Scientist: The target is NADH:ubiquinone oxidoreductase intermediate-associated protein 30 domain-containing protein, from Piscirickettsiaceae, possibly a single domain: MSHELHELYNQDFNKPAQWRFVSDGVMGGQSQGKVTLAERNESGCSCLEGQVSLANNGGFIQMQLDLQAFNDGEVYNAQGFDGLYLEVLGNSQEYSVHLRTTQLWLPWQSFRQSFKVTPQWQRIYLPFTDFESYKTFAKLDVHKLKRLGLLAIGREFEADVCVRSLGFYKNKTISV

The starting antibody Fv, numbered sequentially along each chain, is: VH: QVQLVQSGAEVKKPGESVKVSCKASGYTFTDYFMHWVRQAPGQGLEWMGWIIPGNGDTQYNEKFKGRVTITADKSTSTAYMELSSLRSEDTAVYYCARQREDDTYWGQGTTVTVSS VL: DIQMTQSPSSLSASVGDRVTITCKASQNIGKYLAWYQQKPGKAPKLLISSASTLASGVPSRFSGSGSGTDFTLTISSLQPEDFATYFCQQSFTPTYTFGQGTKVEIK

Structure prediction before any mutation:
């Protein structure tokens, strides 16, 4: 299956995509980390680095991207796309993408999908249909996107994951 | 009209279990959290847990984990709270409460008395 | 768990008084705080959600303010029907917690 890409963000050509660091410190946790601008394997990128701790009912660090920044501050409508793609590199650990939409009114609710990284740049595809609802009765509505989070979560480990580009994809239709 | 109608008062002995029901009407049962909250005589409110009736997801107050089970029956629009291994300290009024974003409706309360 | 501490535990006031009740969270909870009113023998009633949003049908003499760890419920001019116990409650984490309550009595 081939993919048609709609790029939102590319670090080497991007003007002001700003990842914001957030940790479980907002709820009393002790995980530590940062988001840095870097160059990895000759590509500019944004990297989430740190140590996840489960202490004090914590267990995450993340970097967040405001999807509304790509739609003049308004809710992003991804109708017509089949999912997200990211170009990622990291320390061979498992990470998670969390989506937040206008459907969610409590901070611990999300729509989630996990992925693994390798030390080489890879494009990963995250179908919208594979996102799981977390602690909400809602199902992901792609018309209503607000924020994307990339998380190191759920166990104690060292996080090291970089993103050089992000966008949406369509599966190309193949005639029979 | 939104209504939450709870089962009647219960008198129990220590070591027994109690199961309180909360029948919902006037709204889509699966689209709201259902909470259980108790209040001992002369005391404050104590959150026990919630359920999302649409998918069965629950969260419990750690104080009650192992003794409390919250369930929902979508076919009858009824939530249940069962508390086992009852103690005299469990004497309280037990409330169900429907919650969404900026509204919360409460049941009338169910008095559970635990005495020898 | 996030501890919610109300002050004062009780107060005496007269009709027409301005009443202020505070609630402190043991850690930052943003604006994910609600206020409830409870009269004797009755279920609680929602007054304020999200720290400052007035619930439907609640008189404008009630207001809420604050964010982070420090929150305030204000009754601008106390009425006879306002003598009750008031509770704060956080929803920042999945494990909700209530404050211990503040009883407002007739002086």
């Amino acid at each position: 299956m081939s993919h048609e890409l709609h790029e939102l963000y590319n670090q080497d050509f991007n003007k002001p995509a700003q990842w914001r660091f957030v940790s479980d410190g907002v709820m009393g946790g002790q995980s530590q980390g940062k988001v840095t601008l870097a160059e990895r394997n000759e590509s500019g990128c944004s990297c989430l680095e740190g140590q996840v701790s489960l202490a004090n009912n914590g267990g995450f660090i993340q970097m967040q991207l405001d999807l509304q920044a790509f739609n003049d501050g308004e809710v992003y409508n991804a109708q017509g796309f089949d999912g997200l793609y990211l170009e990622v590199l990291g320390n061979s650990q498992e990470y998670s993408v969390h989506l937040r939409t206008t459907q969610l009114w409590l901070p611990w609710q999300s729509f989630r999908q996990s992925f693994k990284v390798t030390p080489q740049w890879q494009r990963i595809y995250l179908p919208f249909t594979d996102f799981e609802s977390y602690k909400t009765f809602a199902k992901l509505d792609v018309h209503k996107l607000k924020r994307l989070g990339l998380l190191a979560i759920g166990r104690e480990f060292e996080a090291d994951v970089c993103v050089r580009s992000l966008g949406f994809y369509k599966n190309k239709t193949i005639s029979v | 009209q939104v209504q939450l109608v709870q089962s009647g008062a219960e008198v129990k002995k220590p070591g027994e279990s109690v199961k309180v029901s909360c029948k919902a009407s006037g709204y889509t049962f699966t689209d709201y959290f259902m909470h259980w909250v108790r209040q001992a005589p002369g005391q404050g409110l104590e959150w026990m847990g919630w359920i999302i009736p649409g998918n069965g997801d629950t969260q419990y107050n750690e104080k009650f984990k192992g003794r409390v089970t919250i369930t929902a029956d979508k076919s009858t629009s009824t939530a249940y709270m069962e508390l086992s291994s009852l103690r005299s300290e469990d004497t309280a009024v037990y409330y169900c409460a429907r919650q969404r974003e900026d509204d919360t409706y409460w049941g009338q309360g169910t008095t559970v008395t635990v005495s020898s | 768990d996030i501890q919610m501490t109300q002050s004062p535990s009780s107060l005496s006031a007269s009709v027409g008084d301005r009443v202020t009740i505070t609630c402190k969270a043991s850690q930052n909870i943003g604006k994910y705080l609600a206020w409830y009113q409870q009269k004797p023998g009755k279920a609680p009633k929602l007054l304020i959600s999200s720290a400052s949003t007035l619930a439907s049908g609640v008189p404008s003499r009630f207001s809420g303010s604050g964010s982070g760890t420090d929150f305030t419920l204000t009754i601008s001019s106390l009425q006879p029907e306002d003598f009750a116990t008031y509770f704060c409650q956080q929803s920042f984490t999945p494990t909700y917690t209530f404050g211990q309550g503040t009883k407002v009595e007739i002086k």

What is the site like?

Colleague: It centres on target W108, which touches heavy F33 and W50 and light P94 and Y96, and hydrogen-bonds to the backbone of light S91 and T93. The heavy chain also covers target W105 and K135 to F137, while the light chain reaches target V26 and P107. All structures and binding outcomes here are predictions, with no measurements behind them.

Scientist: What happens with heavy E101L plus light Y32R and T93S?

Colleague: A large predicted loss. In the parent sequence, our best so far, heavy E101 touches target W105, light Y32 meets target P107, and the light T93 backbone bonds to target W108. The variant cannot be placed reliably, so the cause is unclear.

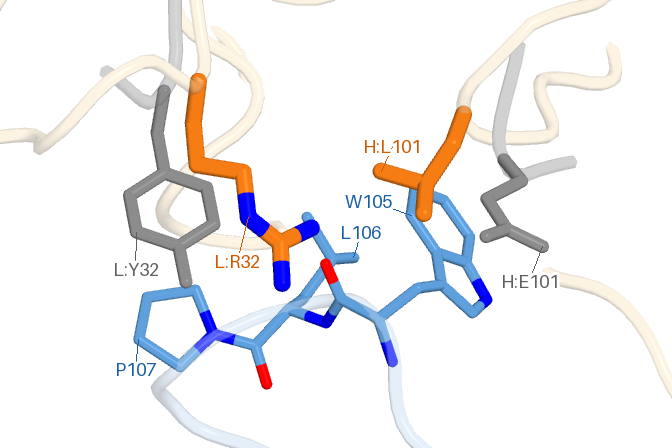
Light Y32R and heavy E101L are overlaid on the parent pose, old side chains gray and new orange, with target W105, L106 and P107 blue. These views use one predicted model apiece and draw its polar contacts as dashes; the description keeps to bonds found in a majority of the models.

Scientist: And heavy R100Y with light F92Y and P94E?

Colleague: That underperforms badly in silico, with no dependable pose. The original residues touch target F137, V26, P107 and W108. A carboxylate beside that tryptophan may be costly, but no swap is isolated.

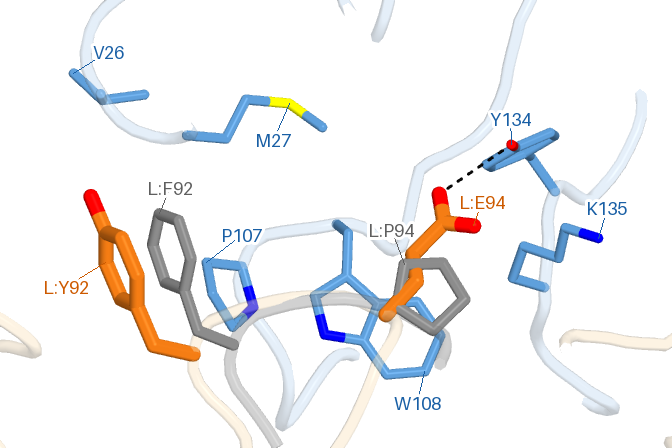
Light F92Y and P94E appear with target V26, P107 and W108.

Scientist: What about heavy R100K with light F92Y and P94M?

Colleague: A predicted gain, and it becomes the parent sequence. Heavy K100 still touches target F137. Light Y92, now bearing a hydroxyl, hydrogen-bonds to the target V26 backbone and reaches M27. Light M94 spans target W108 and K135, and heavy D57 gains a salt bridge to that lysine. Both this variant and the previous one carry light Y92, so their difference lies at heavy 100, light 94 or both.

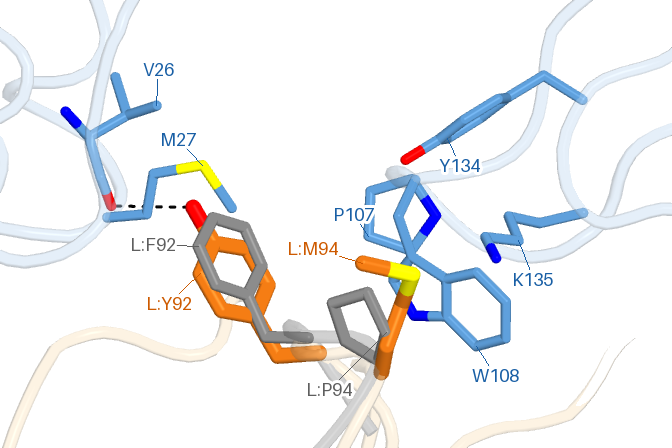
Light F92Y and P94M appear with target V26, M27, W108 and K135.

Scientist: Heavy I52F and K100R with light T93L?

Colleague: It is predicted to bind far more weakly, and its placement is uncertain. Heavy I52 fits against target K135, T136 and F137, where a ring might be too bulky. Arginine at heavy 100 seems less suspect, since the starting design accommodates it.

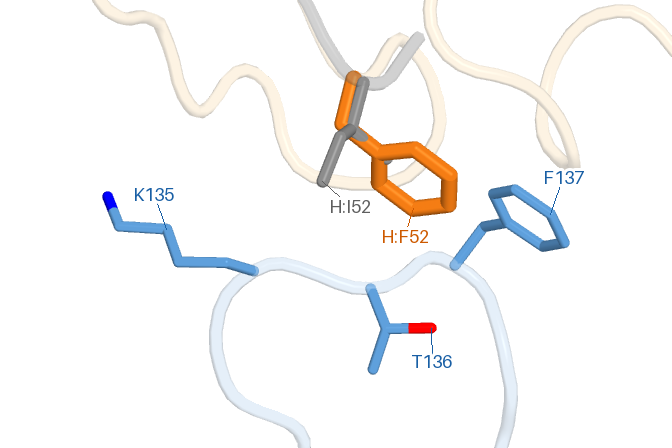
Heavy I52F is overlaid on the parent pose beside target K135, T136 and F137.

Scientist: Heavy D31N and K100Y with light S91E?

Colleague: A large predicted loss, without a trustworthy pose. Tyrosine may fit poorly where heavy K100 meets target F137, or glutamate may disturb the backbone bond from light S91 to target W108.

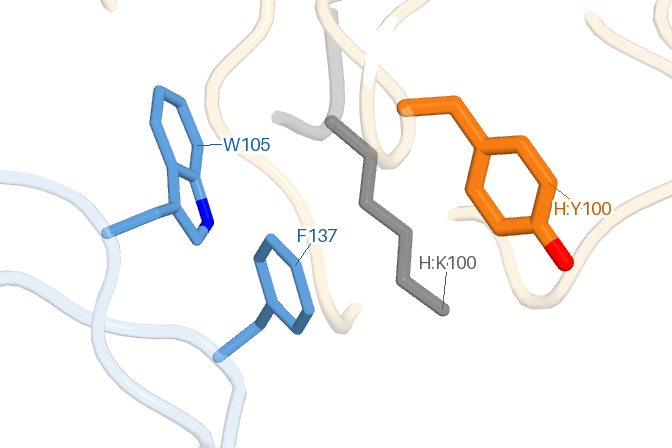
Heavy K100Y is overlaid on the parent pose near target W105 and F137.

Scientist: How do heavy D31Q and light Y32V fare?

Colleague: Predicted binding is essentially unchanged, so neither is kept. Heavy Q31 makes fuller contact with target F137, while the smaller light V32 keeps target P107 but loses L106. The heavy D57 salt bridge also disappears. These effects may cancel.

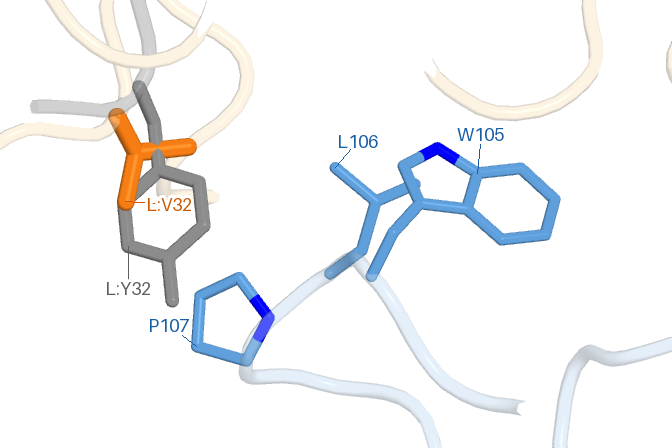
Light Y32V appears with target W105, L106 and P107.

Scientist: And heavy G54I with light Q27F?

Colleague: The pair outperforms the parent sequence in silico and carries forward. Heavy I54 reaches target F137, where glycine has no lasting contact. Light F27 lies against target V26, M27 and G28, which glutamine only grazes. Both plausibly bury more nonpolar surface, though their contributions cannot be separated.

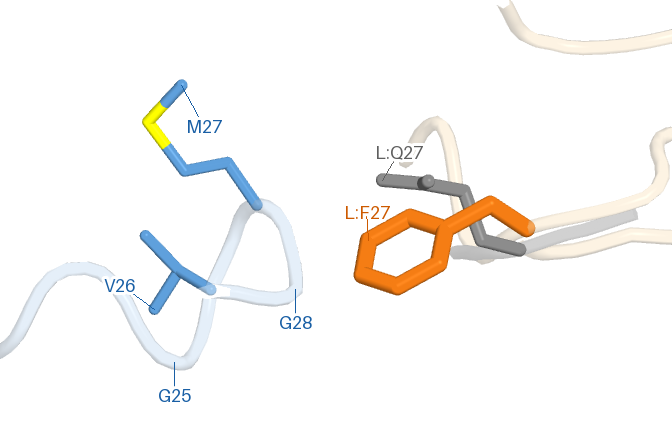
Light Q27F appears with target G25 through G28.

Scientist: Heavy F33L and I52F with light F27W?

Colleague: Predicted binding is much weaker. Heavy L33 keeps target W108 but loses W105 and F137. Heavy F52, I54 and K100 also lose target F137, which now meets heavy D31 and Y32. Light W27 shifts to target G25 and V26, and light Y92 loses its hydrogen bond. Apparently the pocket around target F137 is disrupted.

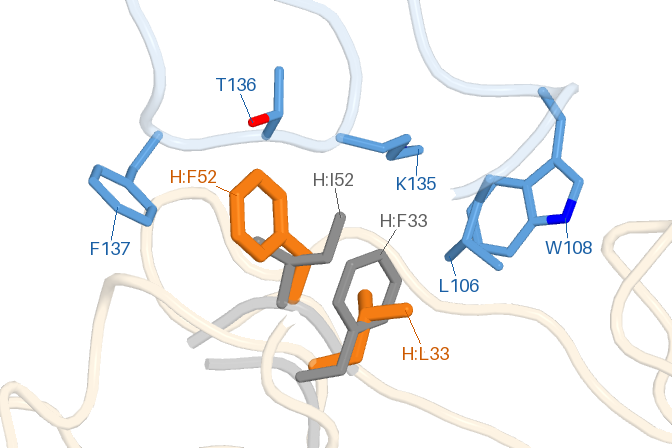
Heavy F33L and I52F appear near target W108 and F137, with the parent overlaid on the variant's pose.

Scientist: What of heavy D57E with light T93I and Y96Q?

Colleague: It underperforms in silico. Heavy E57 keeps the salt bridge and adds a bond to the target K135 backbone, and light I93 retains its backbone bond to target W108. Light Q96, however, only brushes that tryptophan, so lost aromatic packing is a likely cost.

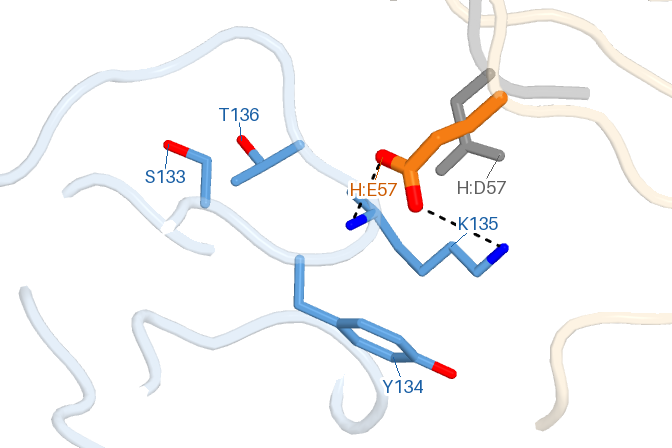
Heavy D57E appears with target S133 through T136.

Scientist: Heavy D31G and D57T with light Y32N?

Colleague: The predicted loss is large, and no reliable pose emerges. The swaps remove the charge paired with target K135 and the ring covering target L106 and P107. Polar asparagine may suit that nonpolar patch poorly.

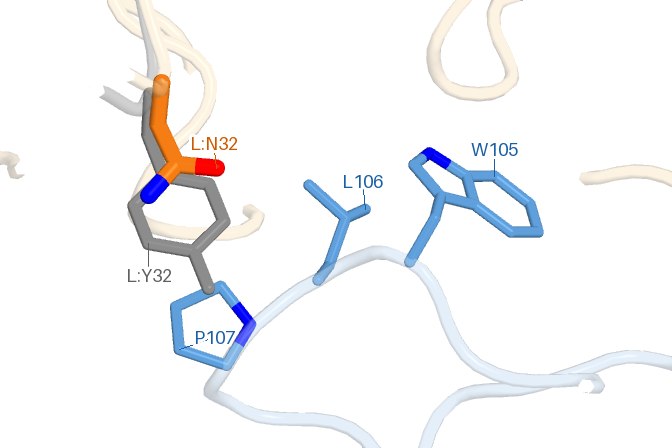
Light Y32N is overlaid on the parent pose beside target W105, L106 and P107.

Scientist: Heavy T30I, D31A and D57Y?

Colleague: That is predicted to bind much more weakly. Heavy 30 and 31 still only skim target F137, while heavy Y57 trades the salt bridge to target K135 for a hydrogen bond. An earlier variant loses that bridge without a net penalty, so the contacts do not fully explain this.

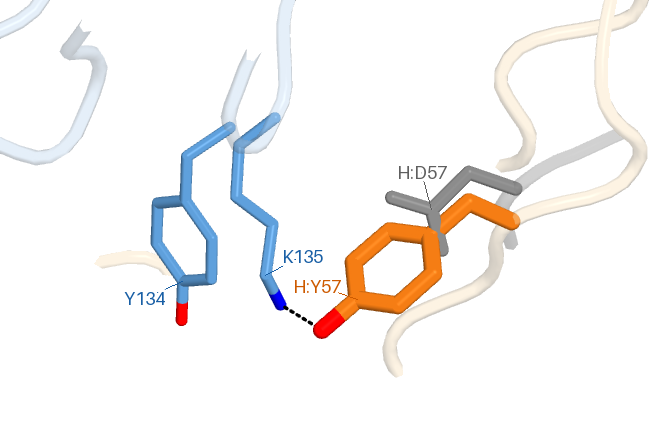
Heavy D57Y appears with target Y134 and K135.

Scientist: Heavy D57Q and T58Y with light G30D?

Colleague: This variant is predicted to bind more tightly and becomes the parent sequence. Heavy Q57 gives up the salt bridge but hydrogen-bonds to the backbone of target S133 and K135. The heavy Y58 backbone bonds to target K135, which threonine hardly reaches, and heavy N55 gains a bond to the target T136 backbone. Light 30 still makes no consistent contact, so the new bonding network probably matters more.

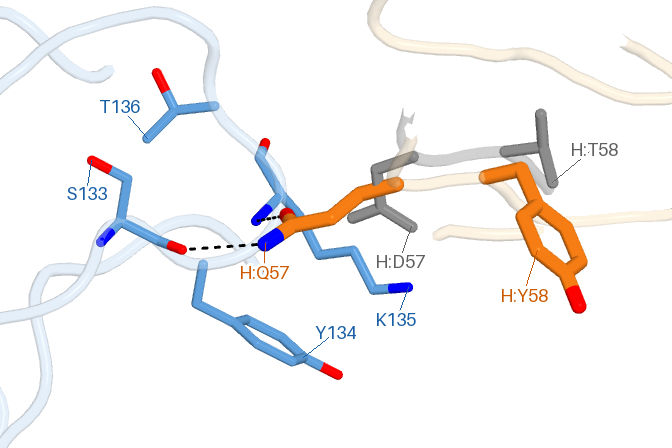
Heavy D57Q and T58Y appear with target S133 through T136.

Scientist: What about heavy Q57D and E101M with light Y32L?

Colleague: It underperforms sharply in silico. The shorter heavy D57 loses the bond to target S133 without regaining a salt bridge. Light L32 loses target L106, and heavy M101 still touches target W105. Aspartate lacks glutamine's hydrogen-bond donor, which may account for part of the drop.

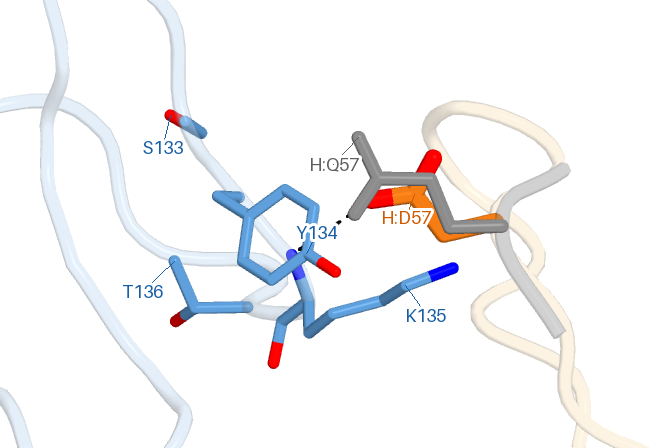
Heavy Q57D appears with target S133 through T136.

Scientist: Heavy F33Y and I52F with light S91V?

Colleague: A large predicted loss, with no convincing placement. Extra bulk may crowd target W108 and F137. Every variant containing heavy I52F fares much worse, although that swap never appears alone.

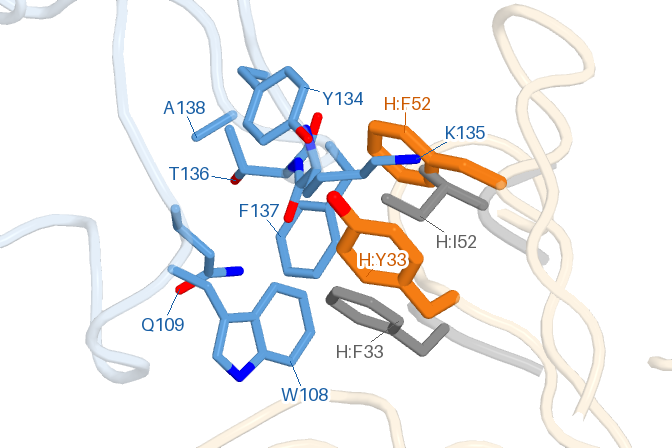
Heavy F33Y and I52F are overlaid on the parent pose near target W108, K135 and F137.

Scientist: Heavy K100I with light Y92L?

Colleague: Predicted binding falls steeply. Heavy I100 loses target F137, perhaps for lack of reach. Light L92 has no hydroxyl to bond to target V26 and makes only glancing contacts. Heavy Q57 also stops packing against target K135, and a new bond from heavy E101 to target W105 does not compensate.

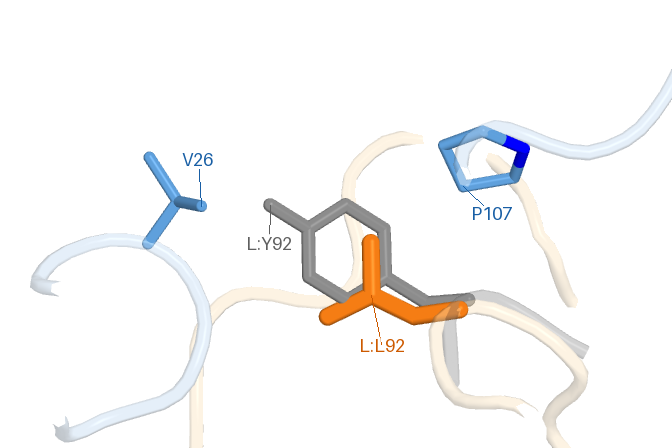
Light Y92L appears with target V26 and P107.

Scientist: And heavy Y58H with light F27W?

Colleague: It is about level in silico, so the parent sequence stays. Heavy H58 keeps the bond to target K135, as expected for a backbone interaction. Light W27 covers the same patch as phenylalanine and adds a bond to the target V26 backbone, with no clear net benefit.

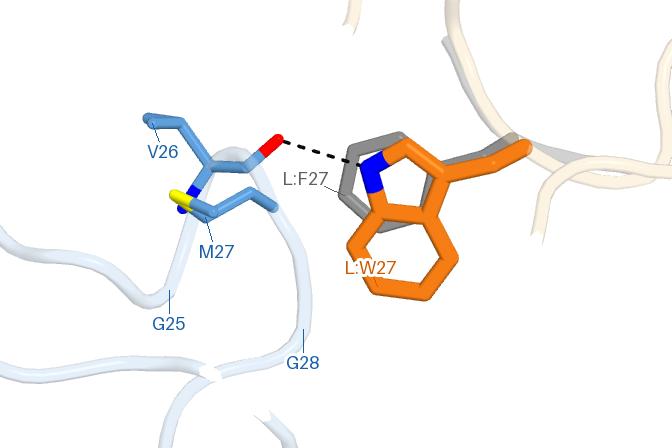
Light F27W appears with target G25 through G28.

Scientist: Which design is best overall?

Colleague: The one carrying heavy G54I, D57Q, T58Y and R100K with light Q27F, G30D, F92Y and P94M. It far outperforms the start in silico, and its interface is confidently modelled: VH: QVQLVQSGAEVKKPGESVKVSCKASGYTFTDYFMHWVRQAPGQGLEWMGWIIPINGQYQYNEKFKGRVTITADKSTSTAYMELSSLRSEDTAVYYCARQKEDDTYWGQGTTVTVSS VL: DIQMTQSPSSLSASVGDRVTITCKASFNIDKYLAWYQQKPGKAPKLLISSASTLASGVPSRFSGSGSGTDFTLTISSLQPEDFATYFCQQSYTMTYTFGQGTKVEIK

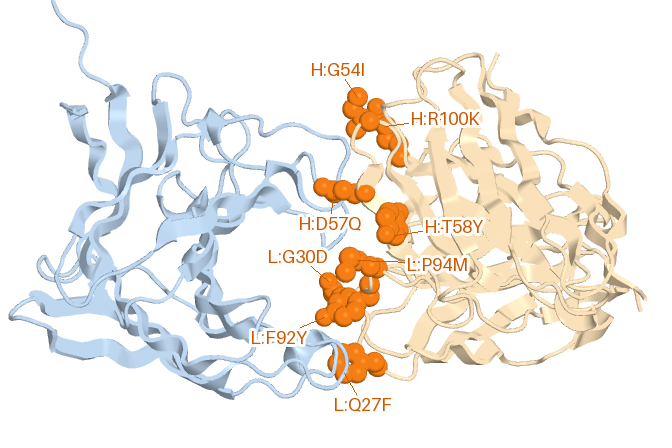
The final complex shows the target pale blue and the binder pale orange, with side chains changed from the start as orange spheres.

Scientist: So what does this target want from a binder?

Colleague: The predictions favor nonpolar enclosures for its aromatic rings. Target W108 takes aromatic heavy F33 and W50 and light Y96, flexible light M94, and backbone bonds from light S91 and T93. Target F137 takes heavy F33, aliphatic heavy I52 and I54, and the long side chain of heavy K100. Rings at light 27 and 92 suit the target V26 patch, with a hydroxyl at light 92, while light Y32 covers target L106 and P107. Along target S133 to T136, the amides of heavy N55 and Q57 bond to the backbone, and a salt bridge looks dispensable.

Because the swaps come in groups, the warnings are tentative. The predictions disfavor phenylalanine at heavy 52, tyrosine or isoleucine at heavy 100, glutamate at light 91 or 94, and removing the rings at heavy 33, light 92 or light 96.